# Side-chain replacements in a minibinder against TsaE

The target is tRNA threonylcarbamoyladenosine biosynthesis protein TsaE, from Gammaproteobacteria.

Target sequence: MQIKLRNTEATEAFGAELSRLLPHKCLIFLKGQLGAGKTTLVRGLLRAFGHQGAVKSPTYTLVEEYMSNGRAVIHFDLYRLSDPEELEWIGINDYLDQDAVCLIEWPEMGEGFLPEPDLVLTLSVVGQERNLKVETSNLSVKNFLSSVIKQRHTAIL

Starting binder sequence: GPTRAEEEELRRIRAKLLALFERIAALPPSDDPQERRNRKFAPRIVRNIREAGGDFAAMLSLLRYVRQPLRKIDPELYEQAKRFLARAAQ

Computed backbone of the complex, before any changes:
Amino acid sequence: MQIKLRNTEATEAFGAELSRLLPHKCLIFLKGQLGAGKTTLVRGLLRAFGHQGAVKSPTYTLVEEYMSNGRAVIHFDLYRLSDPEELEWIGINDYLDQDAVCLIEWPEMGEGFLPEPDLVLTLSVVGQERNLKVETSNLSVKNFLSSVIKQRHTAIL
Amino acid sequence: GPTRAEEEELRRIRAKLLALFERIAALPPSDDPQERRNRKFAPRIVRNIREAGGDFAAMLSLLRYVRQPLRKIDPELYEQAKRFLARAAQ
Repeated sequence: MQIKLRNTEATEAFGAELSRLLPHKCLIFLKGQLGAGKTTLVRGLLRAFGHQGAVKSPTYTLVEEYMSNGRAVIHFDLYRLSDPEELEWIGINDYLDQDAVCLIEWPEMGEGFLPEPDLVLTLSVVGQERNLKVETSNLSVKNFLSSVIKQRHTAIL
Repeated sequence: GPTRAEEEELRRIRAKLLALFERIAALPPSDDPQERRNRKFAPRIVRNIREAGGDFAAMLSLLRYVRQPLRKIDPELYEQAKRFLARAAQ
């Protein structure tokens, strides 16, 4: 299922809508080239949970943890991962077993060491806009996207 | 920026981390999966500590990165690092 995100504000708005739709424990893969808006989407989600501080991708630390309004979010960035066994060393499974929304940027770098996700989000650049491809079995997310397409007669958010 | 006291405390933690991971990198091979992984990644940590030098932000990032394995390797240093990180976040 695909939609277009008109600008940065629309990318943040989609992240905020996910915060309303997702269960407390959910594994999300974020795919897309550098600058495609992955961290912008995460910022929208975190802001909607009430986080007020800076949101930067944890490229050096691999992981950053957030707790706001009783919701736990764990944000990973695997861009700099050179050896997937490193995920076992930092205890990735201990993080993924928590009651948290886990967002993993660059999940392909951890291939073979990550479980199946609940949601795969792929962002691509189309001029000034972004194309968002959504792969999920989550009915709340599917119903939201279907509603956007039907009500607007467009796949544009 | 960091206070003088924060810089001095991080310098002490860095010295302990460097000594710890240098010792681990020099250990003989082990059949224990955790010890094997510690030994595998220790040389990278030693290099990263040395490259960070006195850079407060780089060392803070490194300390966060090793936090989980440090809990198992050296619980006392883990608690010291945890208290430091909590104060530095303020």

Every structure and binding effect described here is a computational prediction, not a measurement.

## N38F

Introducing N38F into the binder sharply lowers its predicted affinity. In helix 2, binder N38 hydrogen-bonds to target W89, whereas the mutant has no reliable bound arrangement. Phenylalanine cannot make that bond, and its ring may crowd the site. The starting binder remains the parent sequence.

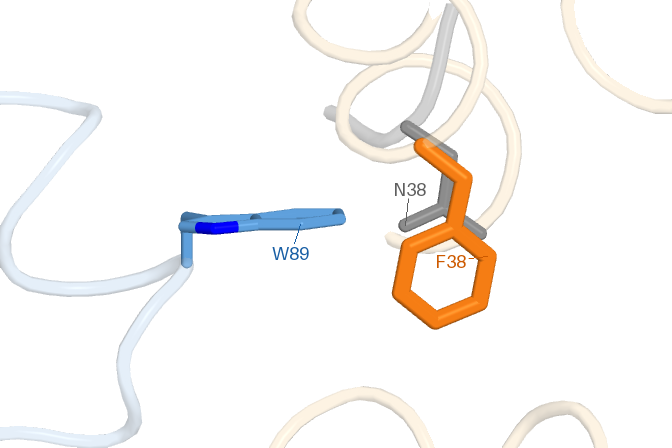
N38F beside target W89, with the old side chain gray, the new one orange and the target blue. Dashes in these pictures mark polar contacts in a single prediction; the text goes by what most predictions agree on, which may be fewer bonds.

## R37K

R37K is worth a look, because it improves predicted binding. Either side chain at this helix 2 position rests against target E85 and W89 and forms a salt bridge with target E88, so the contacts do not explain the gain. This mutant becomes the parent sequence.

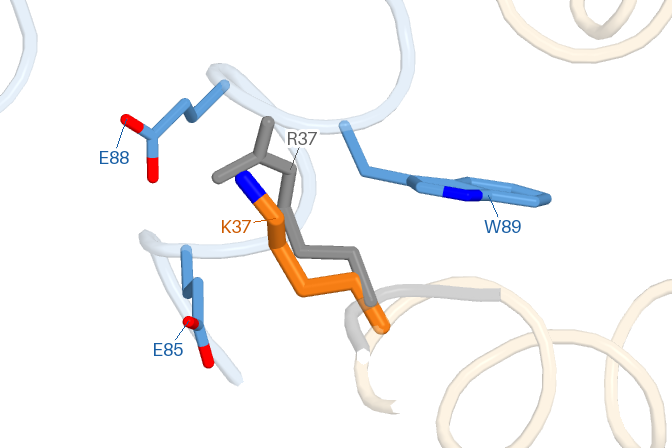
R37K with target E85, E88 and W89.

## K40A and S61K

In this model, K40A with S61K appears to leave the binder worse at binding. Alanine removes the salt bridges from binder K40 to target D83 and E85. In helix 3, the new lysine pairs with target E64, replacing serine's hydrogen bond there and its contact with target T61. The lost bridges may outweigh the new one, but neither replacement is isolated. Both are dropped.

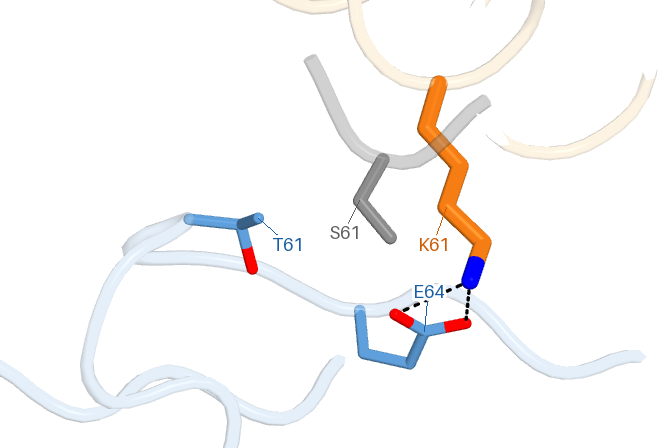
S61K with target T61 and E64.

## N38E and R67F

Introducing N38E and R67F greatly lowers computed affinity, and the binder can no longer be placed with confidence. In the parent sequence, N38 bonds to target W89 and R67, in helix 3, pairs with target E65. Both replacements make the binder less positive, which probably suits this acidic surface poorly. Neither is kept.

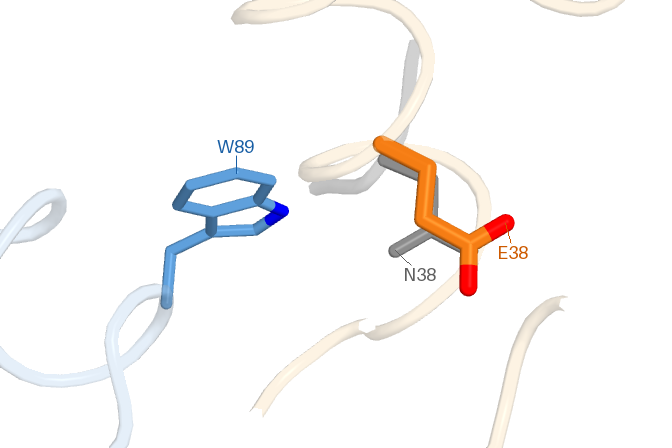
N38E with target W89.

## K37R, I45L and Y65N

The combination of K37R, I45L and Y65N is of interest because it impairs predicted binding. Binder Y65 lies against target L62, V63, E86 and I90 and hydrogen-bonds to E86. Asparagine finds bonds to target Y95 and the T61 backbone but gives up most of that packing. In helix 2, R37 loses target W89 and L45 only grazes it. Reduced nonpolar contact is a plausible shared cause, and the parent sequence stands.

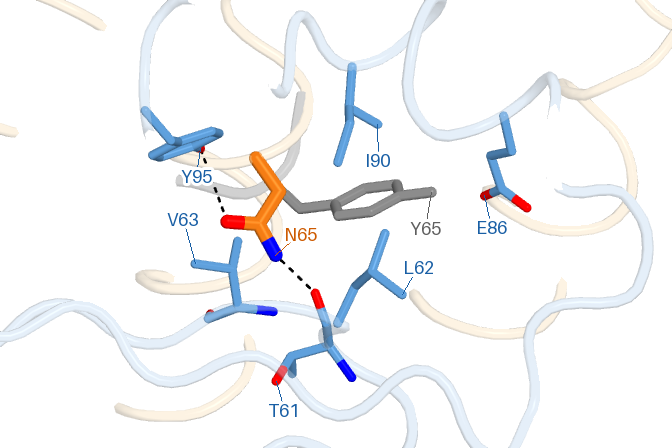
Y65N with target T61, L62, V63, E86, I90 and Y95.

## N48A, R64V and Q68I

In this model, N48A, R64V and Q68I appear to leave binding no better or worse. Binder Q68 only brushes target I90 and D94, while isoleucine settles against both, plus G91 and Y95. Binder V64 retains a backbone bond to target Y95, and A48 loses a faint contact with target Y60. Packing lost elsewhere may offset the gains. None is carried forward.

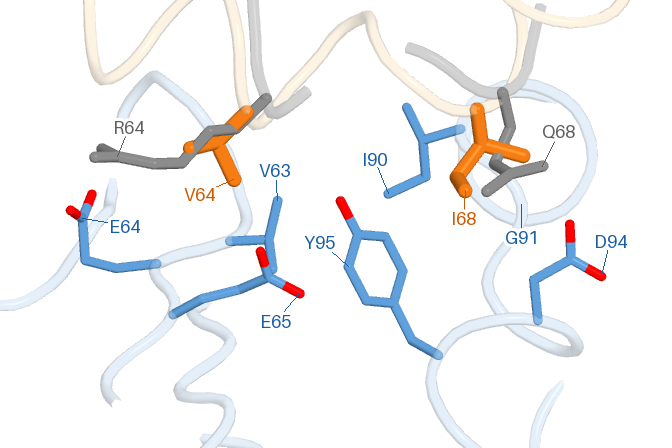
Q68I and R64V with target V63, E64, E65, I90, G91, D94 and Y95.

## V66I, R67K and Q68I

Introducing V66I, R67K and Q68I into helix 3 raises predicted affinity. Binder I66 reaches target W89, which the shorter valine does not steadily touch, and K67 preserves the salt bridge to target E65. Binder I68 again covers target I90, G91, D94 and Y95. Broader hydrophobic contact probably helps, though the credit belongs to the set. This mutant becomes the parent sequence.

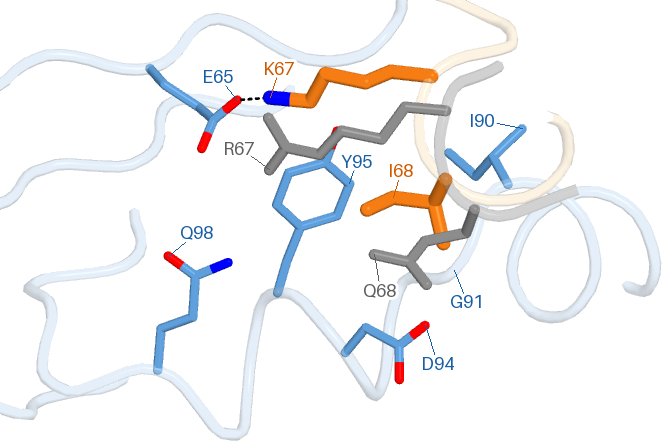
Q68I and R67K with target E65, I90, G91, D94, Y95 and Q98.

## F21D, P69A and K72R

The set F21D, P69A and K72R merits a look, because it severely impairs modelled binding. In the parent sequence, F21 in helix 1 touches target W89, P69 meets target W89 and I90, and K72 skims target D94. The mutant yields no dependable complex. Putting a charge in place of an aromatic ring could disturb both fold and interface. All three are discarded.

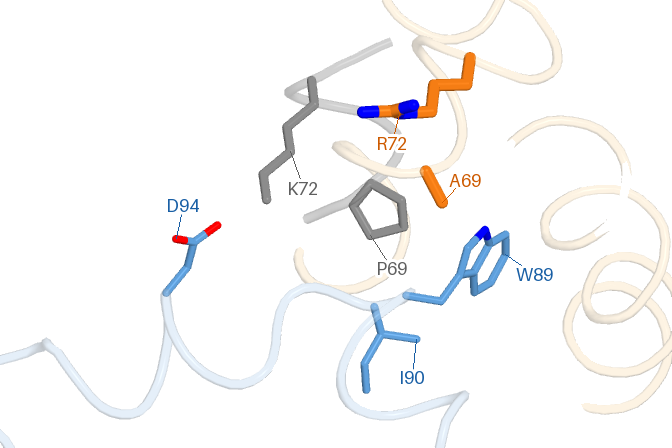
P69A and K72R with target W89, I90 and D94.

## N38E, K40R and K72V

In this model, N38E, K40R and K72V appear to leave the binder far worse at binding, with no trustworthy placement. The original residues supply the bond to target W89, the bridges to target D83 and E85, and a marginal contact with target D94. N38E is suspect because both mutants carrying it fare badly, but it is not tested alone. The parent sequence is unchanged.

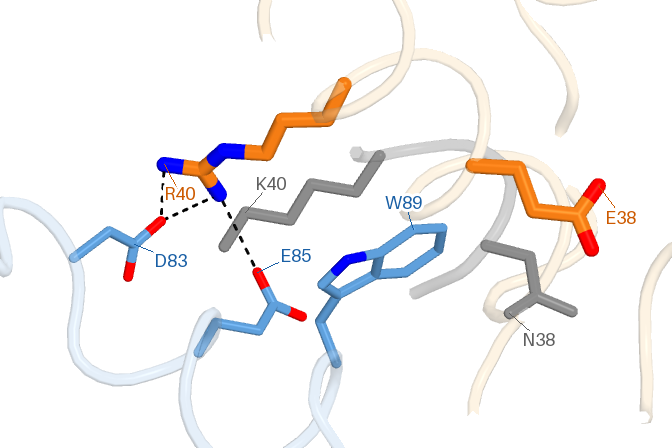
K40R and N38E with target D83, E85 and W89.

## S61D and R64V

Introducing S61D and R64V raises computed affinity. Binder S61 barely reaches target T61, and R64 makes only glancing contact with target V63, E64 and Y95. Both new helix 3 residues sit against target T61, although binder F21 loses target W89. A closer fit of short side chains to the T61 loop may explain the gain. Both enter the parent sequence.

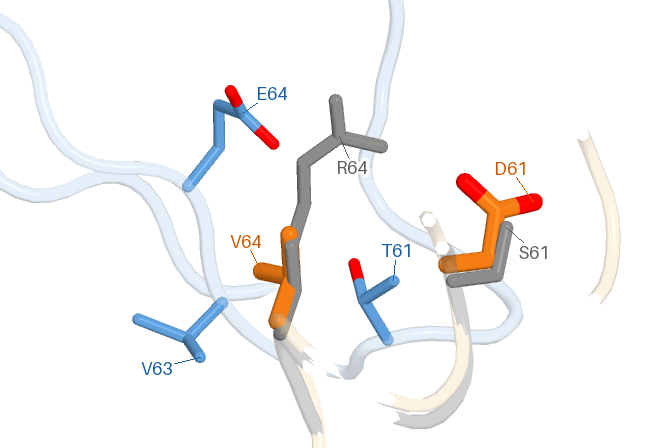
R64V and S61D with target T61, V63 and E64.

## K67R, I68N and P69A

K67R, I68N and P69A are worth examining together, because they strongly impair predicted binding. Binder R67 still pairs with target E65. Binder N68 bonds to the backbone of target I90 and touches Y95, but lacks isoleucine's broad packing, while A69 keeps target W89 and loses I90. Thinner nonpolar coverage around target I90 is the likely cost. The mutant is set aside.

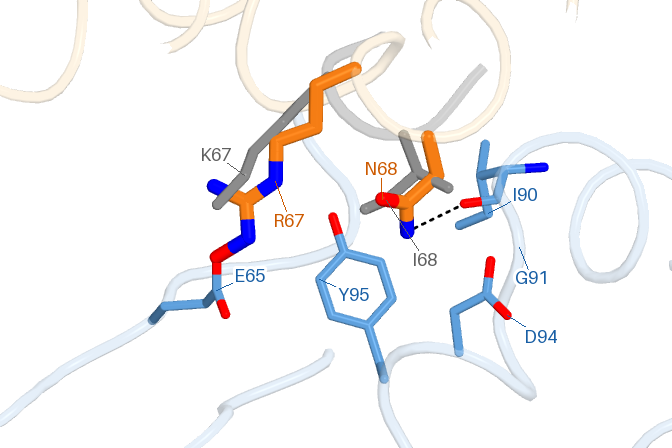
I68N and K67R with target E65, I90, G91, D94 and Y95.

## N48A

In this model, N48A appears to leave binding about where it is. Neither asparagine nor alanine at this helix 2 position holds a steady target contact, which fits the neutral result. The parent sequence keeps N48.

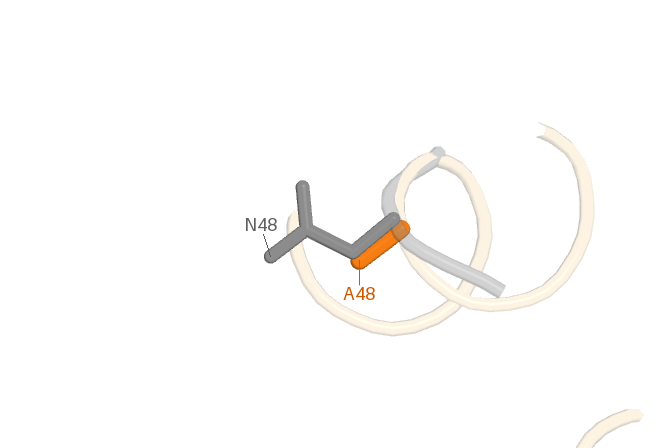
N48A, with no target residue near enough to draw.

## R11A

Introducing R11A into the binder keeps its predicted affinity about the same. This helix 1 position has no lasting target contact before or after, so its charge seems dispensable for binding. The replacement is not adopted.

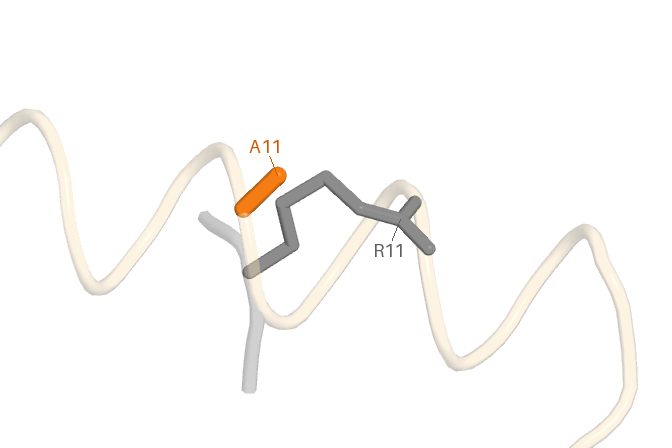
R11A, with no target residue near enough to draw.

## K40Q and I66V

K40Q with I66V deserves a look, because it greatly impairs computed binding. Neutral glutamine offers a hydrogen bond to target D83 in place of lysine's salt bridges to D83 and E85. Valine, a carbon smaller than isoleucine, scarcely reaches target W89. Either loss could matter, and the parent sequence retains K40 and I66.

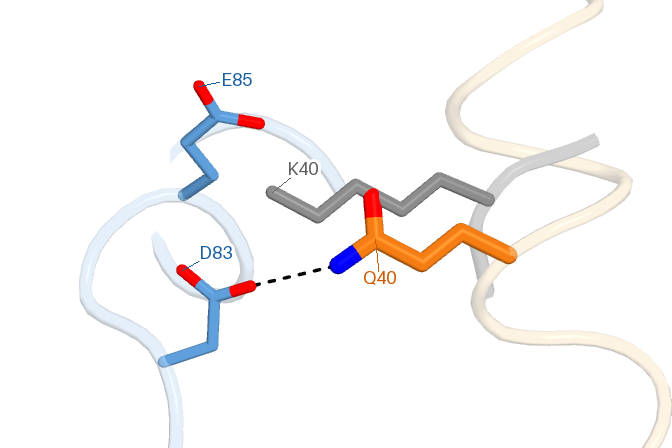
K40Q with target D83 and E85.

## N48A and I49L

In this model, N48A with I49L appears to leave the binder worse at binding. Neither helix 2 position steadily touches the target before or after, so the contacts offer no explanation. Since N48A alone is neutral, I49L is the likely cause, perhaps through altered packing within the binder. Neither is kept.

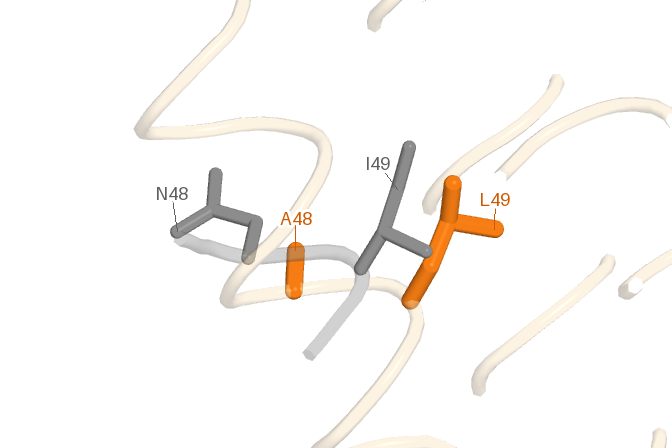
N48A and I49L, with no target residue near enough to draw.

## N38V

Introducing N38V sharply lowers expected affinity and leaves the bound arrangement uncertain. Valine is close to asparagine in size but cannot reproduce its hydrogen bond to target W89, suggesting that bulk alone does not explain this position's sensitivity. The binder keeps N38.

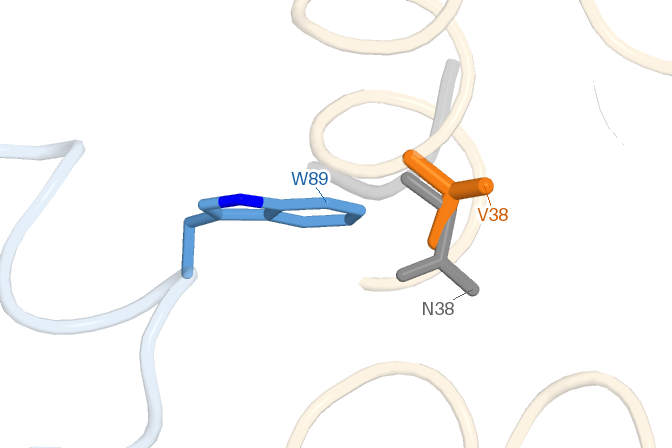
N38V with target W89.

## K67Y

K67Y is worth a look, because it severely impairs predicted binding. The salt bridge to target E65 disappears, and tyrosine instead lies against target T61 and bonds to its backbone. The binder shifts, losing the bridges from its R36 to target E85 and its K40 to target D83. A positive charge here probably helps hold helix 3 in register, and K67 stays.

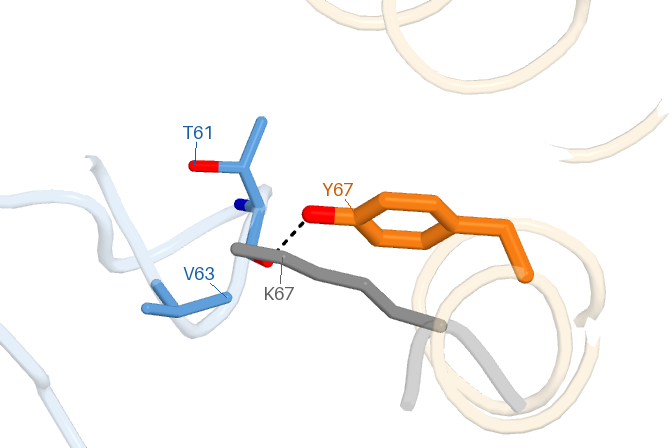
K67Y with target T61 and V63, the old binder overlaid on the new pose.

## N38Q

In this model, N38Q appears to leave the binder much worse at binding. Glutamine touches target W89 without hydrogen-bonding to it, and binder K37 loses its own contact with that ring. The amide is retained but sits a carbon farther out, so exact reach seems to matter. The replacement is dropped.

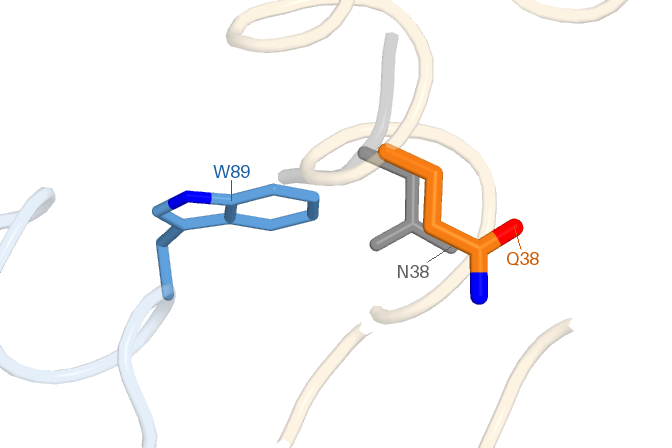
N38Q with target W89.

## The resulting binder

The best design overall is the mutant from the S61D and R64V step, with predicted binding far better than at the start and a confidently modelled interface. It carries R37K, S61D, R64V, V66I, R67K and Q68I.

Final binder sequence: GPTRAEEEELRRIRAKLLALFERIAALPPSDDPQERKNRKFAPRIVRNIREAGGDFAAMLDLLVYIKIPLRKIDPELYEQAKRFLARAAQ

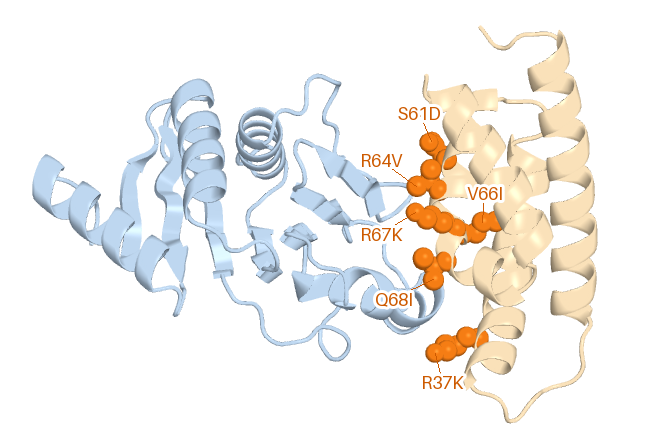
The whole final complex, with the target pale blue, the binder pale orange and side chains that differ from the start as orange spheres.

## What the predictions favor against TsaE

The predictions favor a binder that surrounds target W89 and I90 with aromatic and nonpolar side chains, here F41, I45, Y65, I66, I68 and P69. Alongside these, they favor asparagine at binder position 38 to hydrogen-bond with target W89. Phenylalanine, valine and even glutamine are each very costly there.

Around this patch, they favor positive charges facing the target's acids. Binder R36 pairs with target E85, K37 with E88, K40 with D83 and E85, R44 with E86, K67 with E65, and K72 with D94. Lysine outperforms arginine at binder position 37, and the compact binder pair D61 and V64 suits the loop at target T61.

The predictions argue against replacing binder N38 or trading K67 for tyrosine. Less certainly, because the evidence comes from combined replacements, they disfavor neutralizing binder K40, shrinking I66 or P69, putting small polar residues at positions 21, 65 or 68, and exchanging I49 for leucine. New hydrogen bonds do not rescue predicted binding in the mutants that give up broad packing or salt bridges.